User: The target is a chemotaxis protein from Oscillatoriales.

Target sequence: MPARSHQFTITALGAAALVIGCTNAKVSQCHKLIQGINHGVQAIADVELNRSTTALQIGTALDTTTKKLEKLPLKDEKLQAFRRRFVIVFTALSQAFSEIGEAMSLVEIAQPNQAGITTTHTAKTKVETTSKSIKKISKDADKLAAEINTYCQFSQD

Starting minibinder: MKKYEFEFDKGDYEALEKAADYIDRRLKEADDVLDELKGKPGSSYPEDNPLEREKIEILEKLMKILLELVKEVLVSFREALRQWLRRLKKS

Modelled complex:
């Protein structure tokens, strides 16, 4: 009756491979998401500081990071949801930093006359308002990172 | 199948540790630039145009705000990165 034992052996090996694959896939996908976010943070940290274009360059780095995150091969439903939420965070930061960069550009080109000073004060108010938004978004990013840590730690049980 | 090449080995930990160290250096550089801006007020007036002086002073203030925001964002992610490193090392 050798055909029965071959068939049983094949089935048992298939089931074991599936269980191992699911556990490794979650851990590897956690790694991919964390590294993708880290590469985006490094791109922000790489931007030249103390330049009039610093804020615009940060916005561009965040947009590039968003595109890279969308391409990660994530199959885990929770990790896909975390990715979507980080994309929202990075998009909001990108828009906020770009608004600051545009406002600072207006200050740079403003003429040293009354109309230019009015424009400069309007831009200053815009930067101050937008900076509050960035601080809120940064707090949202902290909470999201903590949720990812909890979920990915769960995979290590 | 390629198992992602992201298994928990020395290379993965070293890359994340180097990223945290790099962010620390950039935060220190941002602090140095902020200190320089604070210690160098608009006491050096290049010209007699008070509107140009006011514009320059506002732009310097906006640069300080921007650098503080960059610090805020980098600090947030440094804290996240350190938590992720602890999780990965425990696994």
């Amino acid at each position: 009756m050798p055909a029965r034992s071959h068939q049983f052996t094949i089935t048992a090996l298939g089931a074991a491979a599936l269980v191992i694959g699911c556990t490794n896939a979650k851990v590897s996908q956690c790694h991919k998401l964390i590294q993708g976010i880290n590469h985006g943070v490094q791109a922000i940290a790489d931007v030249e500081l103390n330049r009039s274009t610093t804020a615009l360059q940060i916005g561009t780095a965040l947009d590039t990071t968003t595109k890279k995150l969308e391409k990660l091969p994530l199959k885990d439903e929770k990790l896909q949801a975390f990715r979507r939420r980080f994309v929202i965070v990075f998009t909001a930061l990108s828009q906020a930093f770009s608004e600051i960069g545009e406002a600072m550009s207006l200050v740079e080109i403003a003429q040293p006359n009354q109309a230019g000073i009015t424009t400069t004060h309007t831009a200053k108010t815009k930067v101050e308002t937008t900076s509050k938004s960035i601080k809120k978004i940064s707090k949202d990013a902290d909470k999201l990172a903590a949720e990812i840590n909890t979920y990915c730690q769960f995979s290590q049980d | 199948m390629k198992k992602y090449e992201f298994e928990f080995d020395k290379g993965d930990y070293e890359a994340l540790e180097k990223a945290a160290d790099y962010i620390d250096r950039r935060l220190k550089e941002a602090d140095d630039v902020l200190d320089e801006l604070k210690g160098k007020p608009g006491s050096s007036y290049p010209e007699d145009n008070p509107l140009e002086r006011e514009k320059i002073e506002i732009l310097e203030k906006l640069m300080k705000i921007l650098l503080e925001l960059v610090k805020e964002v980098l600090v947030s992610f440094r804290e996240a990165l350190r938590q992720w490193l602890r999780r990965l090392k425990k696994s």

Expert: All structures and binding outcomes here are computed predictions, not measurements.

User: With Y4E, K40E and L69N, would the binder hold the target more firmly?

Expert: Yes, it is predicted to hold more firmly, and this variant becomes the working design. On the binder's second helix, L69 lies against target F97, S131, I134 and K135. N69 loses K135 but keeps the rest and hydrogen-bonds to S131, so an amide may suit this partly polar patch. Binder positions 4 and 40 make no lasting contact, though the mutations come together and the credit cannot be divided.

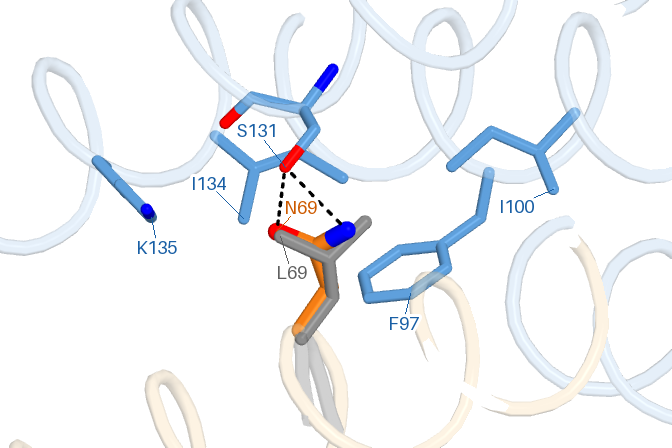
L69N is shown by target F97, S131 and I134, with the old side chain gray, the new one orange and target residues blue. These views use one predicted model apiece and draw its polar contacts as dashes; the discussion ignores those that don't recur across predictions.

User: Do E29V, L74F and S76G strengthen the hold?

Expert: No, predicted binding gets weaker, so they are dropped. Binder F74 meets target I44 and A45 just as leucine does, V29 only grazes target L49, and G76 loses a faint contact with target S138. The bulkier ring may fit less well, or glycine may loosen the helix.

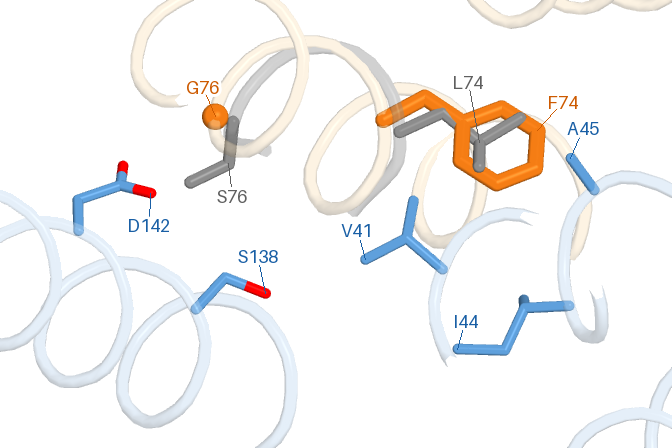
L74F and S76G appear with target I44, A45, S138 and D142.

User: Do E54H, M63K and Q83K improve binding, or are they a liability?

Expert: They are a predicted liability. Binder M63 rests against target R51 and M104, whereas K63 only brushes M104, perhaps because a positive charge is unwelcome near that arginine. Binder H54 preserves the hydrogen bond to target H121, and position 83 stays marginal.

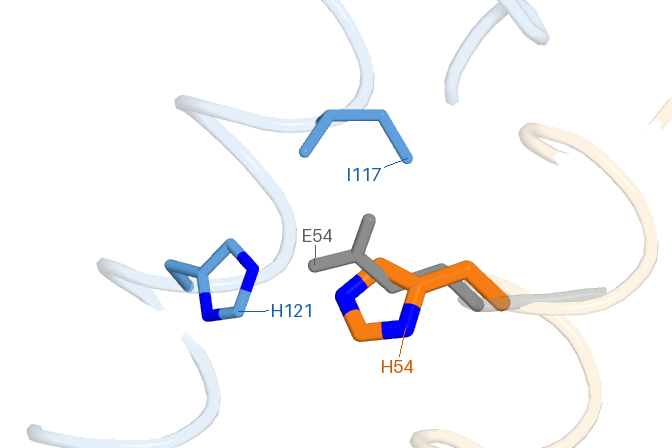
E54H is drawn beside target I117 and H121.

User: Tighter or looser binding after A19I, L51Y and S76G?

Expert: Neither, really, in the prediction, so the working design stays. Binder I19 trades target A45 for N38 and Q42, and Y51 keeps leucine's contacts while adding a hydrogen bond to target Q114. However, the binder shifts and its D12 loses a hydrogen bond to target N38, so gains and losses may cancel.

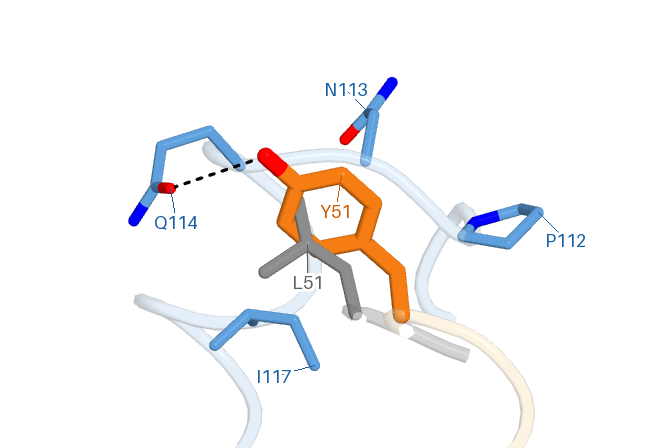
L51Y is shown among target P112, N113, Q114 and I117.

User: Would E52Q and E54R give the binder a firmer grip?

Expert: No, the predicted grip is far weaker, with no reliable bound arrangement. In the working design, E52 touches target P112, while E54 lies on target I117 and hydrogen-bonds to H121. Both negative charges disappear, and arginine cannot accept a hydrogen bond as glutamate can, which may unsettle this end of the helix.

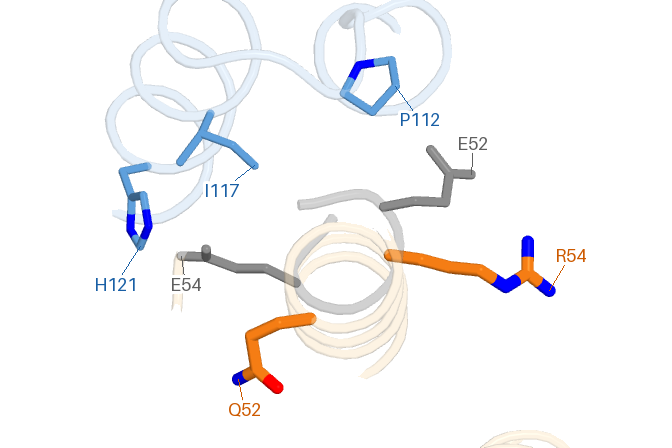
E52Q and E54R are overlaid on the working design's pose near target P112, I117 and H121.

User: Do E54P, E60D and L62Y strengthen binding?

Expert: No, modelled binding gets much weaker, and the binder's placement is uncertain. The mutations alter binder E54's link to target H121, E60's salt bridge to target R51, and L62's fit against target M104, K124 and V127. Proline could distort the helix, aspartate could fall short, or tyrosine could crowd its neighbours.

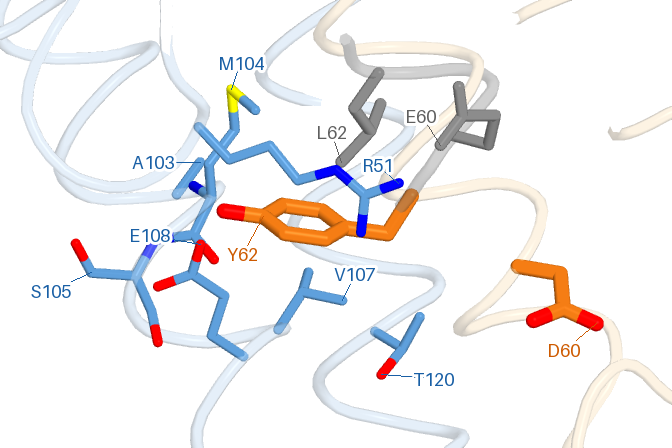
L62Y and E60D are placed on the working design's pose with target R51, M104 and V107.

User: Are L59E, Q83R and R87E an improvement or a liability?

Expert: Neither; they are predicted to be neutral and are not kept. Binder R83 replaces a glancing contact with a salt bridge to target D142, while E59 keeps target V107 but loses E108, possibly through charge repulsion. Binder position 87 still meets target N149 and Q153, although the binder shifts.

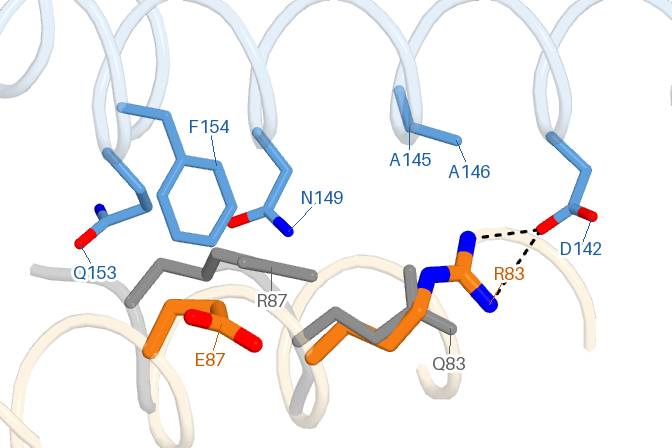
Q83R and R87E appear near target D142, N149 and Q153.

User: Is binding tighter or looser with E4R and N69F?

Expert: Far looser, by prediction, and no dependable complex emerges. Phenylalanine cannot reproduce binder N69's hydrogen bond to target S131, and it may be too large beside target F97 and I134. Binder E4 has no stable contact, making N69F the likelier cause, though the charge reversal could matter.

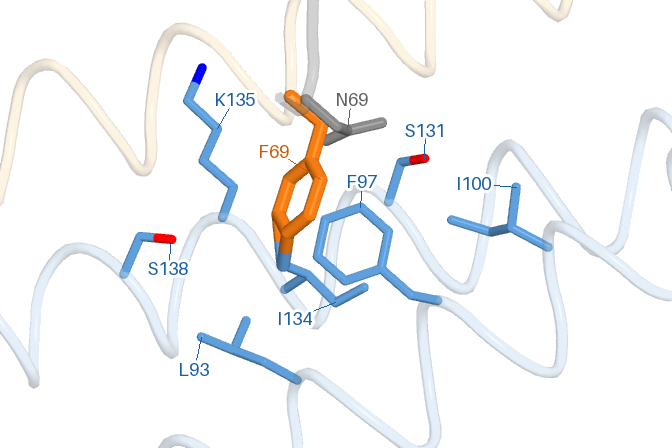
N69F is shown with target F97, S131 and I134.

User: With N49R, E60D and L74K, would the binder hold on more firmly?

Expert: No, it is expected to hold much less firmly, and its position is unresolved. Binder L74 covers target I44 and A45, a nonpolar surface where burying lysine is probably costly. E60D also shortens the salt-bridge partner of target R51, while binder N49 only skims target P112 to begin with.

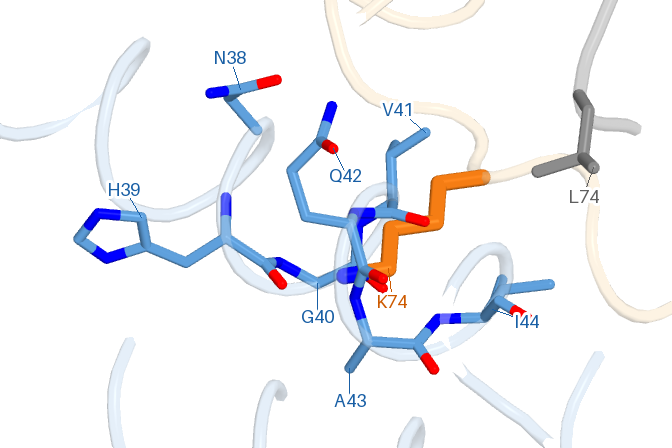
L74K is superimposed on the working design's pose near target V41, Q42 and I44.

User: Do F8L, E52D and L62I strengthen the interaction?

Expert: No, computed binding gets weaker. On the binder's first helix, F8 leans on target Q35 and N38, but L8 finds no steady partner, and that helix also loses contacts with target Q42 and A45. Binder D52 and I62 keep their predecessors' partners, so losing the ring is a plausible cause.

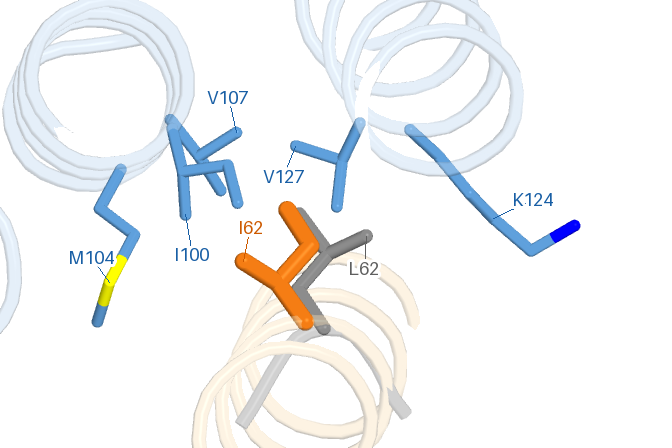
L62I is drawn among target M104, K124 and V127.

User: Do F6L, L66N and E72L help binding or hurt it?

Expert: Neither; the predicted effect is neutral, and the working design stands. Binder L6 loses target H31, and N66 retains target A55 and I100 but gives up T54, F97 and M104. Binder L72 gains packing against target I134 and K135 as the pose shifts, which may compensate.

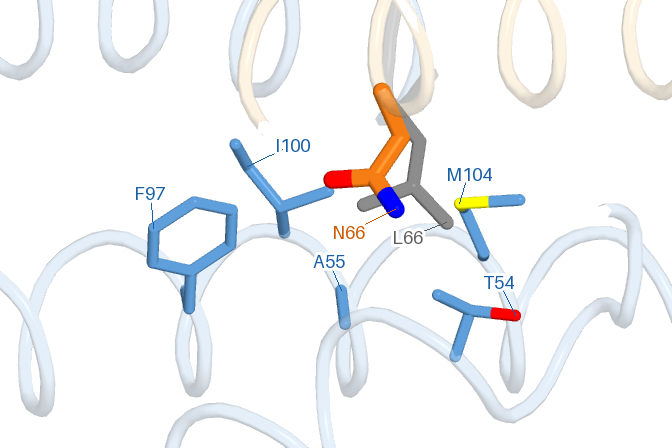
L66N appears with target T54, A55, F97, I100 and M104.

User: Tighter or looser after D9Y, E72F and F77H?

Expert: Tighter, in the prediction, and this variant becomes the working design. Binder D9 has no steady contact, but Y9 lies against target H31, I34 and Q35 and hydrogen-bonds to H31. Binder F72 covers target K135 and S138, where glutamate hardly reaches. Binder H77 gives up phenylalanine's contacts with target I37, F86, F90 and A141, keeps V41 and hydrogen-bonds to N38. The new ring contacts and hydrogen bonds may outweigh that loss, but no mutation is tested alone.

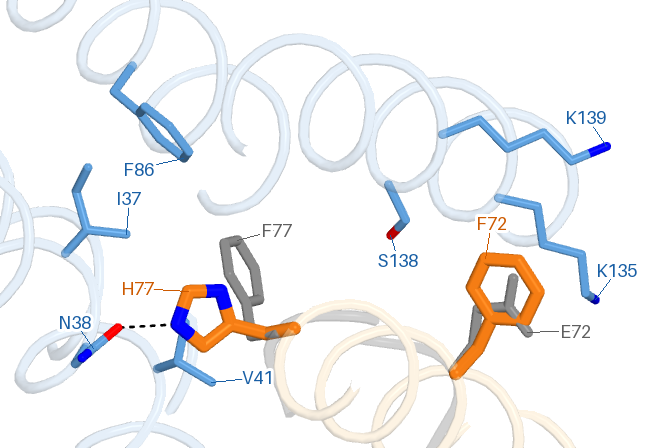
F77H and E72F are shown with target N38, V41, K135 and S138.

User: Would the binder hold more firmly with D12N and V73N?

Expert: No, far less firmly, according to the prediction, which yields no trustworthy placement. In the working design, D12 hydrogen-bonds to target N38 and V73 touches target F97. A polar amide may suit that aromatic surface poorly, and removing D12's charge may weaken its bond.

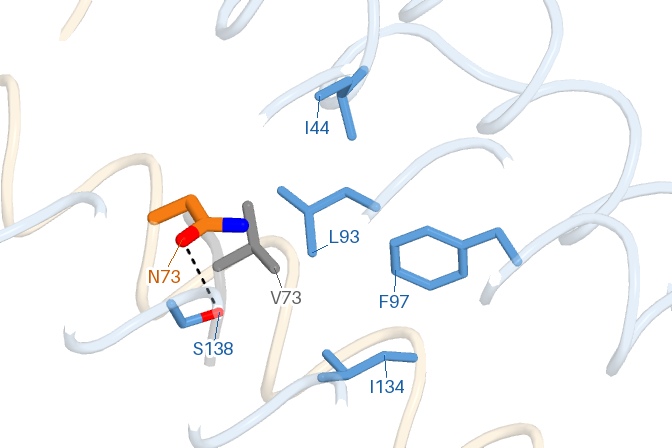
V73N is drawn near target L93, F97 and I134.

User: Do V73I and A80N strengthen the hold?

Expert: Yes, they strengthen predicted binding, and both join the working design. Where binder V73 reaches only target F97, I73 also reaches L93 and I134, suggesting that its extra carbon fills a hydrophobic space. Binder N80 settles against target A145, which alanine scarcely meets. Either mutation or both could be responsible.

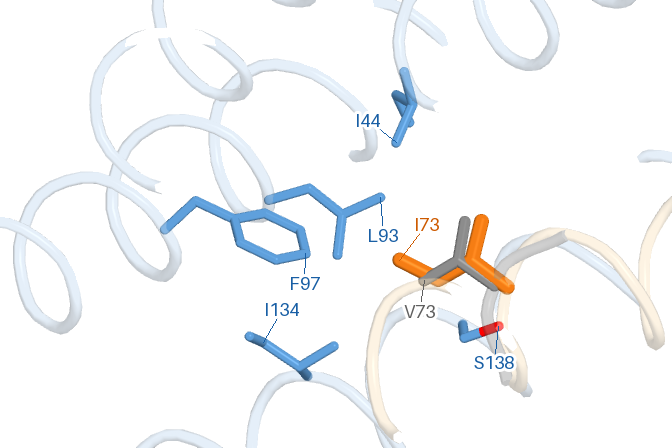
V73I is shown beside target L93, F97 and I134.

User: Do D12Q, L51D and W84S improve binding, or are they a liability?

Expert: They are a liability in the prediction. Binder W84 spans target I34, N149 and C152, whereas the small S84 merely grazes N149. Binder Q12 keeps the hydrogen bond to target N38, and D51 keeps leucine's neighbours, but hydrogen bonds from binder E5 and Y9 to target H31 disappear. Losing tryptophan's broad surface probably contributes.

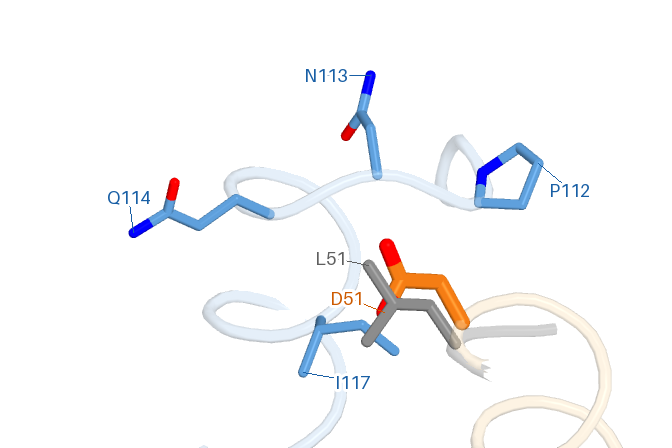
L51D appears with target P112, N113 and I117.

User: Is the complex tighter or looser with I65N, N69I and V70D?

Expert: It is predicted to be much looser, with no convincing bound structure. Binder I65 and V70 sit against target V127 and F97 respectively, and N69 hydrogen-bonds to target S131. This variant puts polar groups at the hydrophobic contacts and removes the hydrogen-bonding group, a likely mismatch.

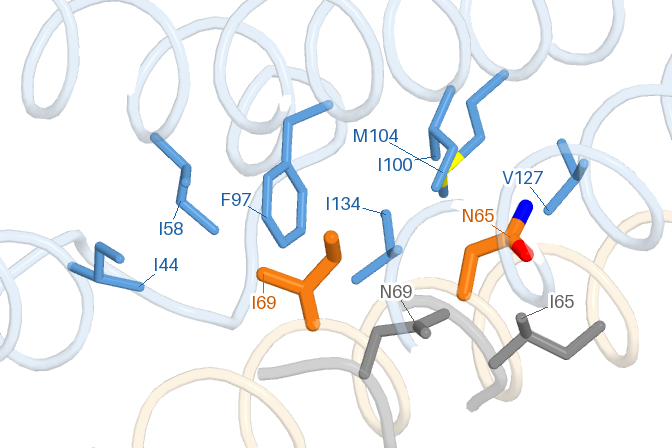
N69I and I65N are overlaid on the working design's pose by target F97, V127 and I134.

User: With I23L and L51D, would the binder grip more firmly?

Expert: No, less firmly, as modelled, so neither is kept. Binder I23 touches target L49, and L23 loses that contact. Binder D51 still meets target P112, N113 and I117, but a carboxylate probably suits proline and isoleucine less well than leucine does. Both variants containing L51D fare worse, though neither isolates it.

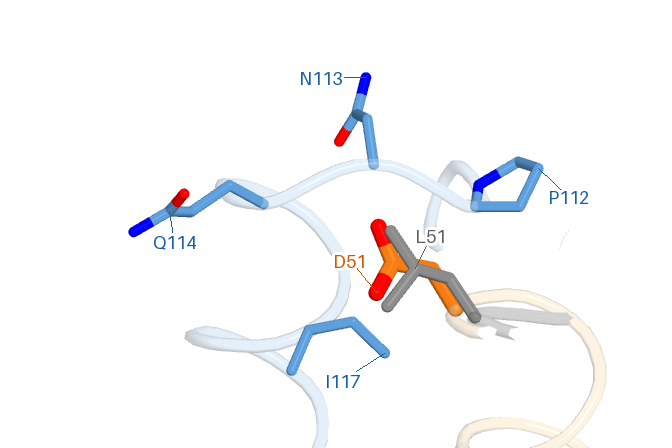
L51D is drawn against target P112, N113, Q114 and I117.

User: Which design is best overall?

Expert: The working design carrying Y4E, D9Y, K40E, L69N, E72F, V73I, F77H and A80N. Its predicted binding is far better than the starting design's, and its interface is modelled with confidence.

Final sequence: MKKEEFEFYKGDYEALEKAADYIDRRLKEADDVLDELKGEPGSSYPEDNPLEREKIEILEKLMKILLENVKFILVSHRENLRQWLRRLKKS

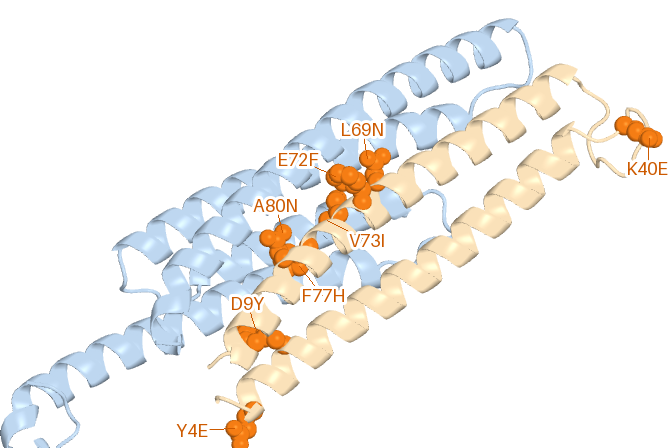
The whole final complex shows the target in pale blue and the binder in pale orange, with side chains that differ from the start as orange spheres.

User: What does this target want from a binder?

Expert: The predictions favor a long helix with a hydrophobic face. Binder L66, V70 and I73 gather around target F97, while L62, M63 and I65 cover the patch around target M104 and V127. Binder L51 lies by target P112, L74 on target A45, and aromatic F8, Y9, F72 and W84 add broad contacts.

They favor polar side chains where a partner is available: binder E54 with target H121, N69 with target S131, D12 and H77 with target N38, and Y9 with target H31.

They disfavor charges at binder positions 51, 63, 70 and 74, asparagine at 65 or 73, phenylalanine or isoleucine at 69, arginine or proline at 54, and smaller residues at 8 or 84. Positions 59 and 66 appear more tolerant of polar replacements. Every variant combines mutations, so each of these preferences remains an inference.